The target is an iron-binding zinc finger CDGSH type domain-containing protein from bacteria.

Target sequence: MENSDTARHYCDDAIEITYDAHRCIHAAECIRGLPAVFDSGRRPWIVPSAASADEIANVIARCPSGALHFKRRDGGPSETPELPTTIVPTPGGPYYVRGLIQLKSADGSSVFEDLRMALCRCGQSHNKPFCDNSHFYAGFDDSGAIPAFKSLTDSKR

Starting binder: MSLLERMKKVAEELSKKYEEKYGLRVEVDSYDGDPAFLMIYLRDGREYFINLLYEEDGSDEVKREMLERLKEIVDRIIEQLENQ

Co-folded model of the target and the binder:
Amino acid sequence: MENSDTARHYCDDAIEITYDAHRCIHAAECIRGLPAVFDSGRRPWIVPSAASADEIANVIARCPSGALHFKRRDGGPSETPELPTTIVPTPGGPYYVRGLIQLKSADGSSVFEDLRMALCRCGQSHNKPFCDNSHFYAGFDDSGAIPAFKSLTDSKR
Amino acid sequence: MSLLERMKKVAEELSKKYEEKYGLRVEVDSYDGDPAFLMIYLRDGREYFINLLYEEDGSDEVKREMLERLKEIVDRIIEQLENQ
């Protein structure tokens, strides 16, 4: 299967920002964190030169869906996976996955790698396995609480 | 008329139809020509943001389904408001 790059690229001398709208769930961490760089009322809506590359890198790391990524052009630190990999079922919403992630088709024919993903939990996404915010109208109200299972390392057995 | 402009027109019509009764305003937009988002705003400050994942170059049937999906989403949100 051909690799398709649907992301848009916004660059200056210090940093390249990529934005894939197919992955965006409007968590708005970017707009709240650096409104000079990420401004929904402006076109182009992303202006990398409006803040330092370090500030941009920190804000992008807060994007839960992986719609935003960056590449340093100034020799500064790259994105790194958060370890251990975590999966957080959000109240009434998607799973947020952070870490070193391989998303694989069941037959092994395709692999997508990322550091952050928002995955459908409600079953109603039109962009499965990714969240598209359909949970807002799906009648999905699950708290995301984790069952109290005994861990394999629980010495109190 | 492009599918994006058709969706914006439908959103305006839905806003005019439902704003007074439900306090509901519907918008469709995109960032820099990306796939459109459906945005729904309520008077009490609640916001819904749905990725439409539309294709301008899809078949006429696909385009009709996208317009019907937009209307269906708004209908489902109204149904939830009526059940509160």

Every structure and change in binding described here is a computed prediction, not a measurement.

## Candidate 1

The binder's N51 hydrogen-bonds to target A21 and D132, and its L53 rests against target H22 and N127. What follows from N to Q at position 51 and L to M at position 53?

Prediction: By the model, this candidate is more likely to bind than the start, and both mutations carry forward. Q51 keeps the backbone bond to D132 and trades A21 for hydrogen bonds to target H22, C24, N127 and C131, while M53 keeps leucine's partners. Glutamine's longer reach may help, though neither mutation is tested alone.

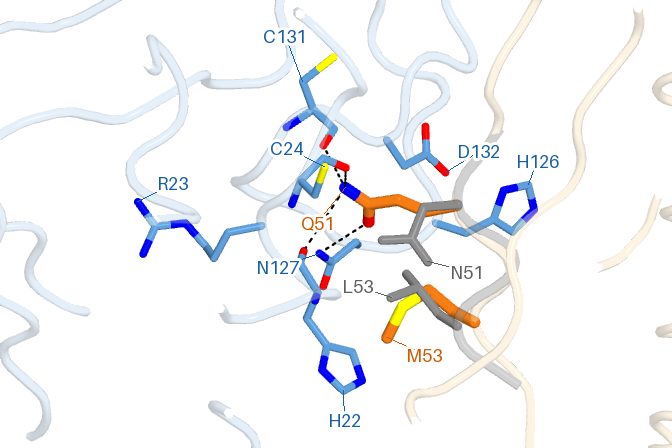
N to Q at position 51 and L to M at position 53 (old side chains gray, new orange), with target residues including H22, N127 and D132 in blue. The close-ups each come from a single predicted structure, whose polar contacts are dashed; the discussion ignores those that don't recur across predictions.

## Candidate 2

What about Y to R at position 48, which touches target F136, plus V to E at position 62 and M to K at position 66, both off the interface?

Prediction: The model rates binding less likely than for the best design so far. R48 still touches F136, but binder Q51 loses its bonds to target H22, C24 and N127, regaining A21. No single mutation can be blamed.

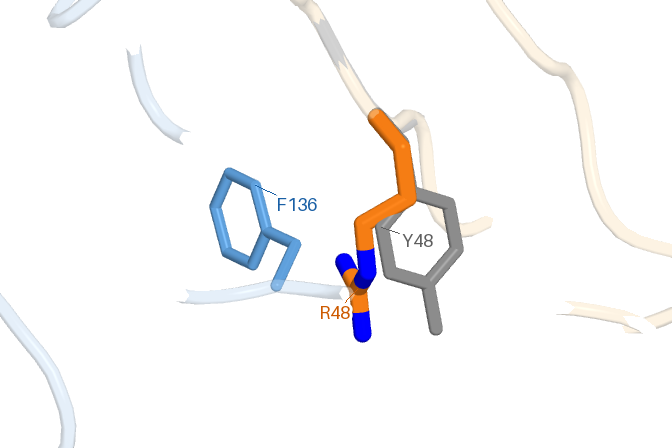
Y to R at position 48, beside target F136.

## Candidate 3

Binder Y31 lies against target Y19, S40, R43 and W45, and binder I50 against target N133 and Y137. How do Y to F at position 31 and I to V at position 50 fare?

Prediction: Binding becomes less likely in the model. F31 loses R43, and nearby binder D34 stops nestling against target R8 and A21. V50 keeps its partners but may fill the space less well.

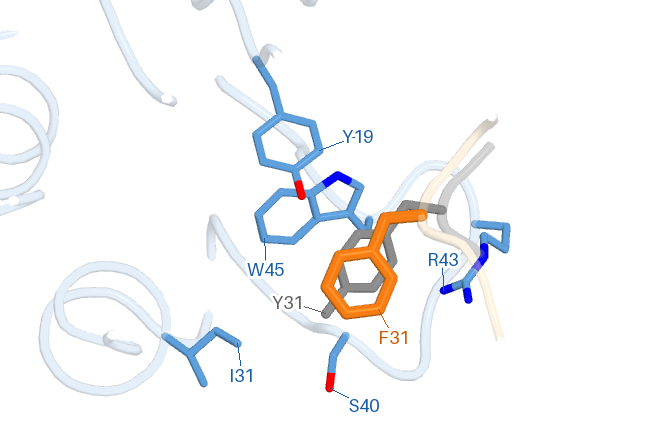
Y to F at position 31, near target Y19, R43 and W45.

## Candidate 4

What if A to P at position 36, which has no stable target contact, accompanies Y to R at position 48, beside target F136?

Prediction: The pair is more likely to bind, by the model, and becomes the best design so far. R48 retains F136, while binder F37, I50 and Q51 gain contact with target H26, F136 and A21 respectively. Proline stays off the target but may stiffen its loop; the credit cannot be divided.

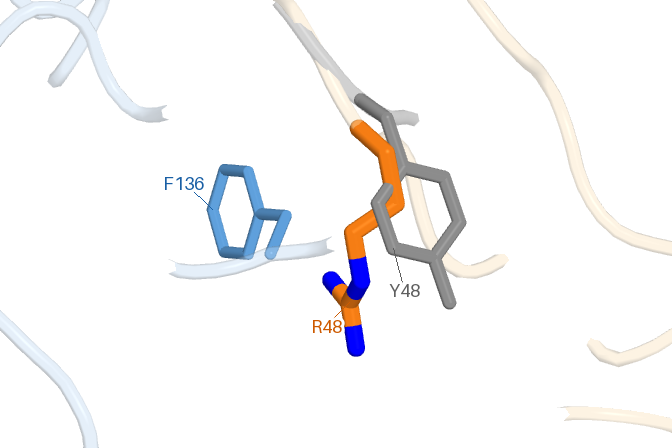
Y to R at position 48, with target F136.

## Candidate 5

Binder R64, M66 and E72, in the second helix, make no lasting target contact. Do R to E at position 64, M to K at position 66 and E to D at position 72 matter?

Prediction: The model finds this candidate far less likely to bind. The new residues also miss the target, yet binder I50 loses target F136 and binder R69 its bond to target Y137, suggesting an indirect effect through the helix.

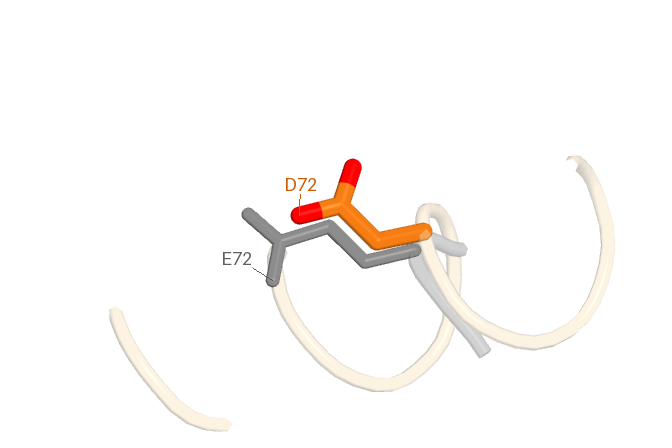
E to D at position 72, with no target residue close enough to draw.

## Candidate 6

Again away from the target, what comes of V to E at position 62, R to E at position 64 and E to D at position 72?

Prediction: Binding is more likely, by the model, and all three mutations stay. Contacts do not explain why: binder R69 merely loses a hydrogen bond to target H126. Suspicion for candidates 2 and 5 now falls on their shared K66, whose charge may disturb the binder's packing.

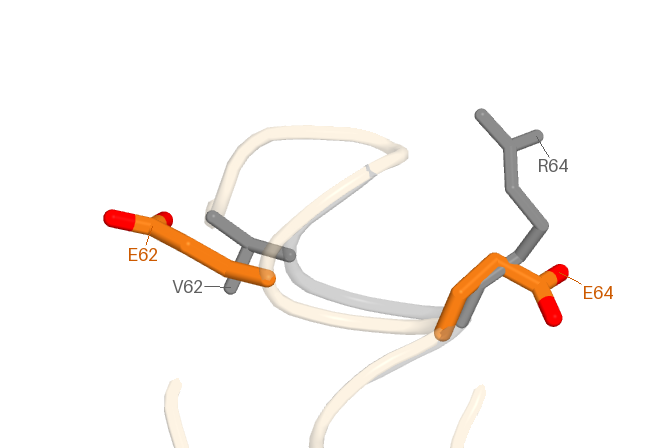
V to E at position 62 and R to E at position 64, with no target residue nearby.

## Candidate 7

Binder E47 grazes target F136, and binder R48 leans on it. What happens with E to L at position 47 and R to N at position 48?

Prediction: Modelled binding is much less likely. N48 still meets F136, but L47 does not, and binder I50 loses it too. This strand may sit less snugly against the ring.

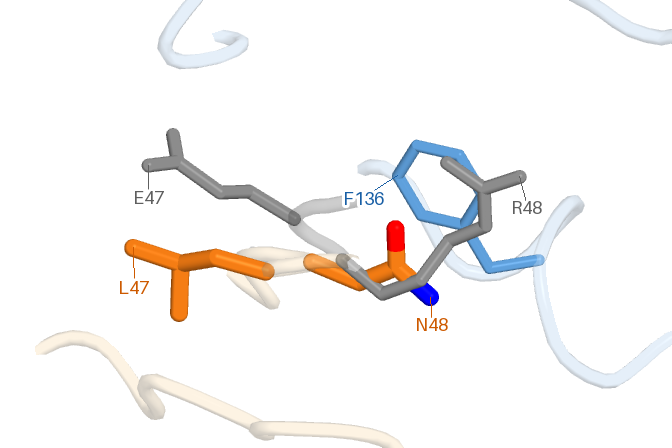
E to L at position 47 and R to N at position 48, beside target F136.

## Candidate 8

Binder R48 touches target F136, while binder Q80 touches target Y137 and hydrogen-bonds to its backbone. How about R to K at position 48 and Q to R at position 80?

Prediction: This version is less likely to bind, by the model. Both positions keep their neighbors, but Y137 loses its hydrogen bonds with binder residues 69 and 80, which may contribute.

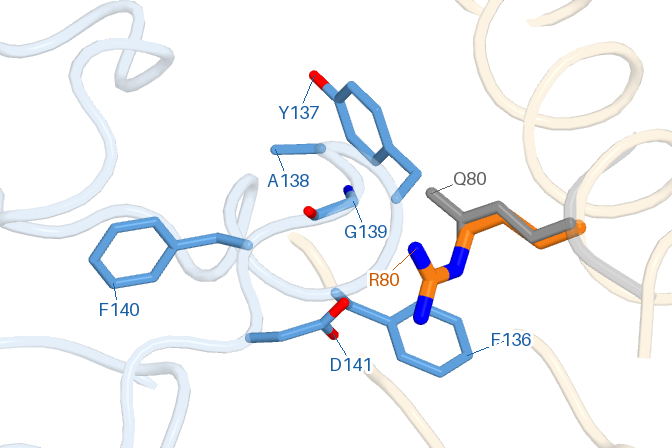
Q to R at position 80, near target F136 through D141.

## Candidate 9

Binder F37 meets target H26, and binder I77 meets target Y137. What do F to K at position 37 and I to V at position 77 do?

Prediction: They make binding far less likely in the model. K37 leaves H26 and V77 only brushes Y137, so lost nonpolar cover of both rings is a plausible cause.

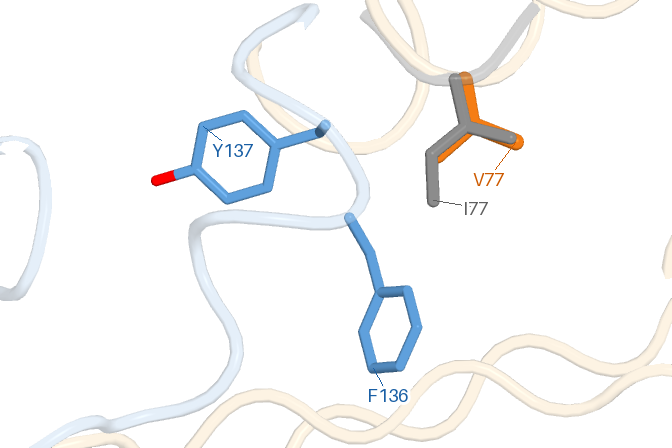
I to V at position 77, beside target F136 and Y137.

## Candidate 10

Binder I50 sits among target N133, F136 and Y137, while binder E55 has no regular partner. What follows I to R at position 50 and E to D at position 55?

Prediction: The model judges binding far less likely. R50 turns to target H126, S134 and D132, while D132 loses its backbone bond with binder Q51 and salt bridge with binder R69. Arginine seems to vacate a nonpolar site and compete for an already paired acid.

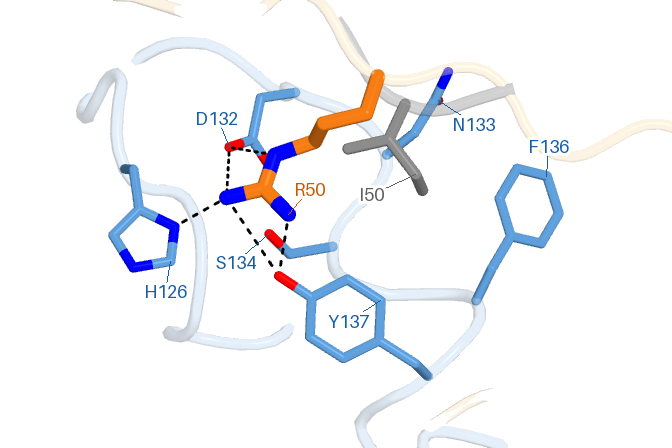
I to R at position 50, near target H126, D132 and Y137.

## Candidate 11

Binder Y31 covers target Y19, S40, R43 and W45, and binder R48 adjoins target F136. How do Y to D at position 31 and R to L at position 48 compare?

Prediction: The result is much less likely to bind, by the model. L48 keeps F136, but D31 offers only a salt bridge to R43, probably a poor substitute for a broad ring.

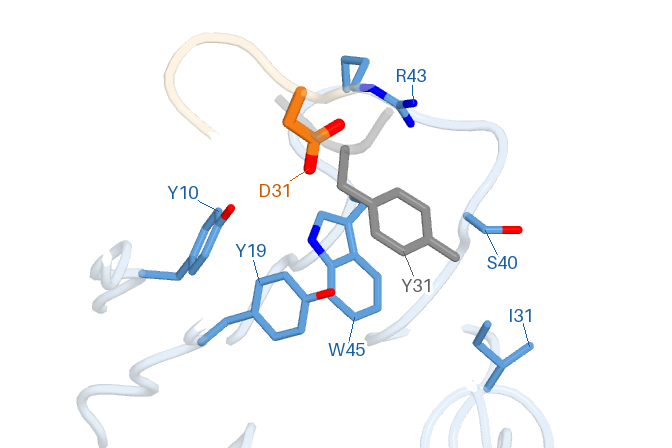
Y to D at position 31, near target Y19, R43 and W45.

## Candidate 12

What about Y to A at position 31, on that same patch, with I to F at position 73, which touches target Y137?

Prediction: By the model, binding is far less likely. A31 cannot reach target Y19 or S40. F73 adds target H126 but may crowd binder R69, which loses its links to target D132 and Y137.

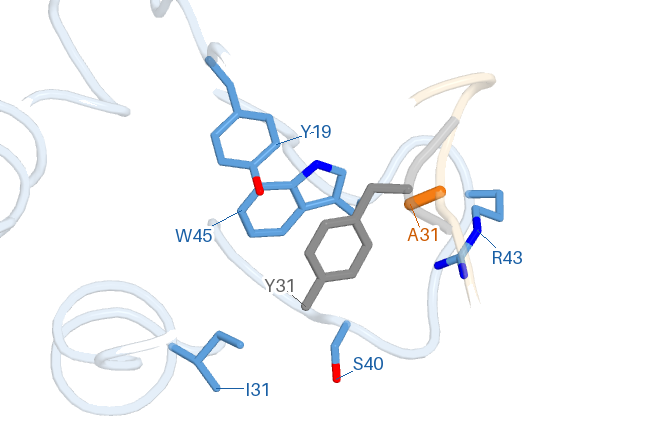
Y to A at position 31, near target Y19, S40 and W45.

## Candidate 13

With binder Y31 on that patch and binder Q80 bonded to target Y137, what do Y to F at position 31 and Q to L at position 80 bring?

Prediction: The model finds binding about as likely, and the best design so far stands. F31 keeps all of tyrosine's partners; L80 loses the hydrogen bond but touches target Y137 and G139. The hydroxyl looks dispensable, hinting that V50 hurts candidate 3.

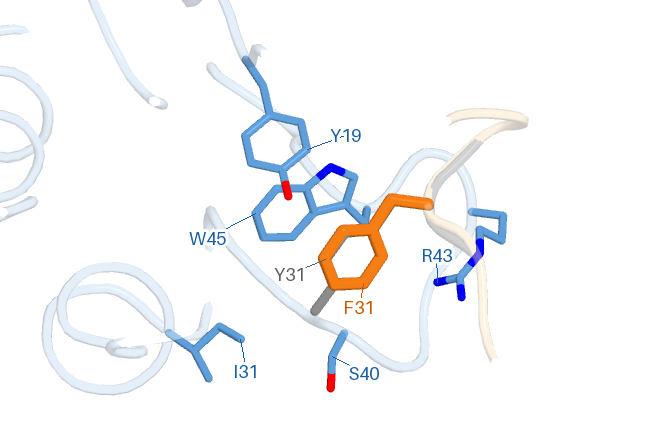
Y to F at position 31, among target Y19, S40, R43 and W45.

## Candidate 14

Binder D32 hydrogen-bonds to target R8, Y10 and W45 and touches P44; binder E47 skims target F136. What happens with D to S at position 32 and E to P at position 47?

Prediction: Binding becomes far less likely, by the model. S32 only grazes target R8 and R43, and P47 makes no stable contact. Both the lost hydrogen bonds and proline's poor fit in a strand could matter.

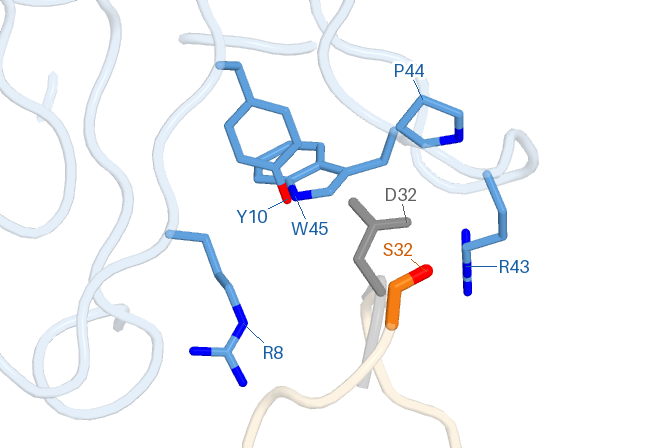
D to S at position 32, near target R8, Y10 and W45.

## Candidate 15

Binder Y31 covers the target's Y19 patch, F49 its H26 and N133, and I50 its N133, F136 and Y137. How do Y to P at position 31, F to M at position 49 and I to V at position 50 fare?

Prediction: This combination is far less likely to bind in the model. M49 keeps its partners and adds target I25, but P31 loses target Y19 and S40, and V50 retains only Y137. The smaller side chains probably leave gaps.

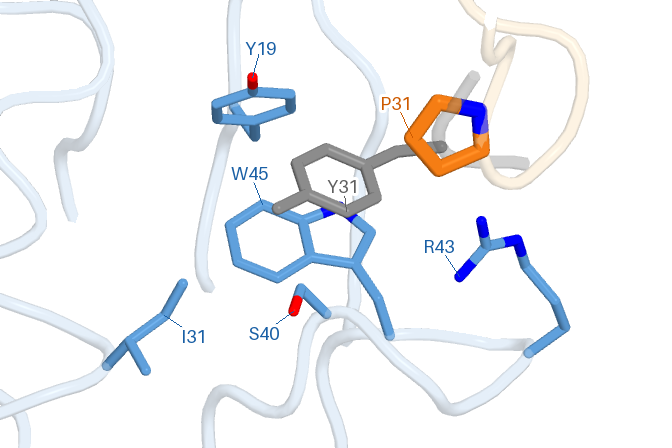
Y to P at position 31, near target Y19, S40 and W45.

## Candidate 16

Binder S30 bonds to target R43, Q51 engages target A21, H26 and D132, and M53 touches target H22 and N127. What comes of S to Y at position 30, Q to G at position 51 and M to S at position 53?

Prediction: The model makes binding far less likely and cannot place the binder reliably, so the new contacts are unknown. Stripping two interface side chains may be responsible.

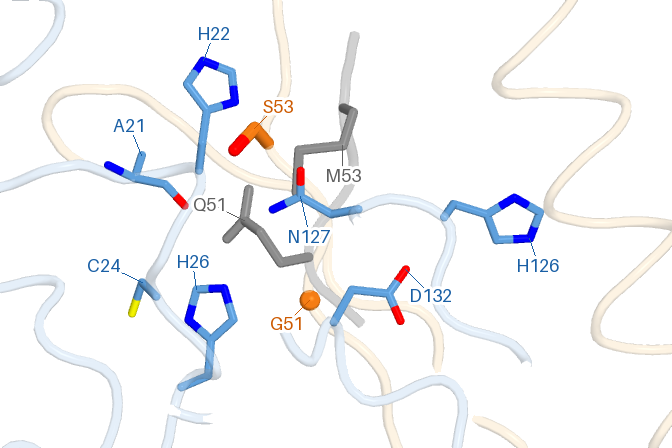
Q to G at position 51 and M to S at position 53, near target H22, H26 and D132.

## Candidate 17

What about F to L at position 37, against target H26, and M to N at position 53, against target H22 and N127?

Prediction: Binding is less likely, by the model, although L37 keeps H26 and N53 hydrogen-bonds to both its neighbors. The cost may lie elsewhere: binder Y31 and D32 lose packing against target Y19 and Y10.

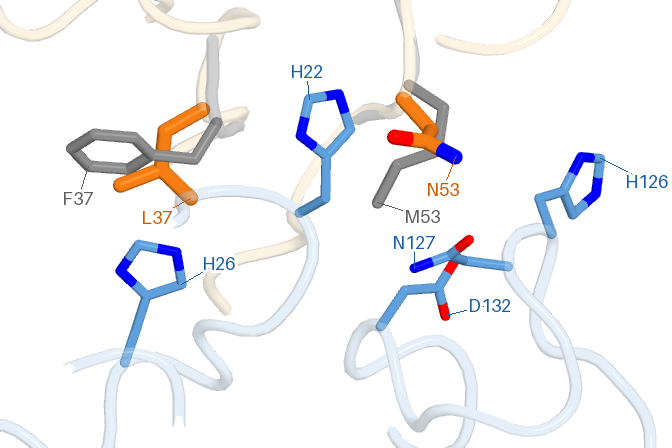
F to L at position 37 and M to N at position 53, near target H22, H26 and N127.

## Candidate 18

Binder M53 rests on target H22 and N127, while binder Y54 lacks a steady partner. What follows M to F at position 53 and Y to F at position 54?

Prediction: The model rates this pair much less likely to bind. F53 keeps both partners, but binder Q51 swaps its bond to target H26 for nearby backbone bonds, and binder R69 releases target Y137. These shifts do not clearly explain so large a drop.

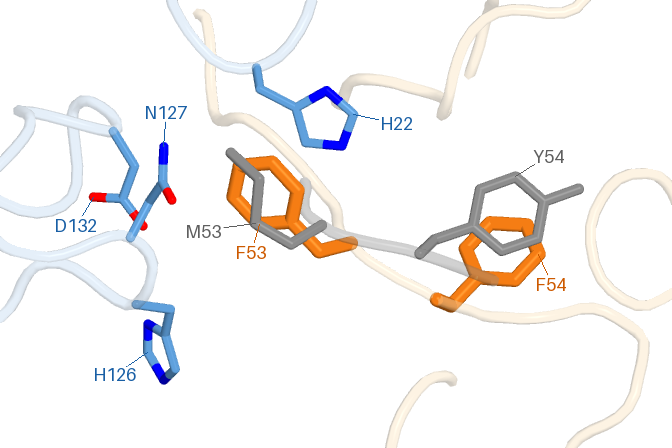
M to F at position 53 and Y to F at position 54, near target H22 and N127.

## What the target wants

The best design overall combines candidates 1, 4 and 6 and is far more likely to bind than the start, by the model.

Final binder: MSLLERMKKVAEELSKKYEEKYGLRVEVDSYDGDPPFLMIYLRDGRERFIQLMYEEDGSDEEKEEMLERLKDIVDRIIEQLENQ

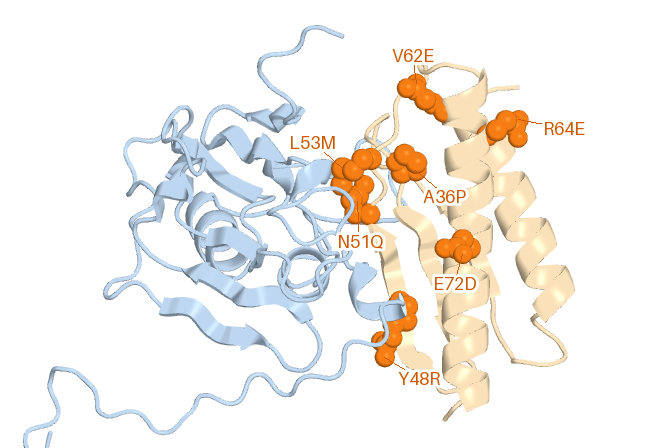
The final complex, with the target pale blue, the binder pale orange and the mutated side chains as orange spheres.

The predictions favor a binder loop with an aromatic ring at position 31 over target Y19 and W45, flanked by aspartates: 29 and 34 pair with target R43 and R8, and 32 supplies hydrogen bonds. Around target H22 and H26 they favor phenylalanines at 37 and 49, glutamine at 51 and flexible methionine at 53, with the strand's backbone bonded to target D132 and N133. Target F136 and Y137 suit isoleucines at 50, 73 and 77, edged by binder R48, R69, R76 and Q80. Off the interface, proline at 36 and acids at 62, 64 and 72 belong to favored combinations.

Since mutations arrive in groups, the cautions are inferences. The predictions disfavor losing the ring at 31, shortening 32 or 51, shrinking 50, placing positive charge at 37, 50 or 66, and trading close nonpolar packing for a new salt bridge.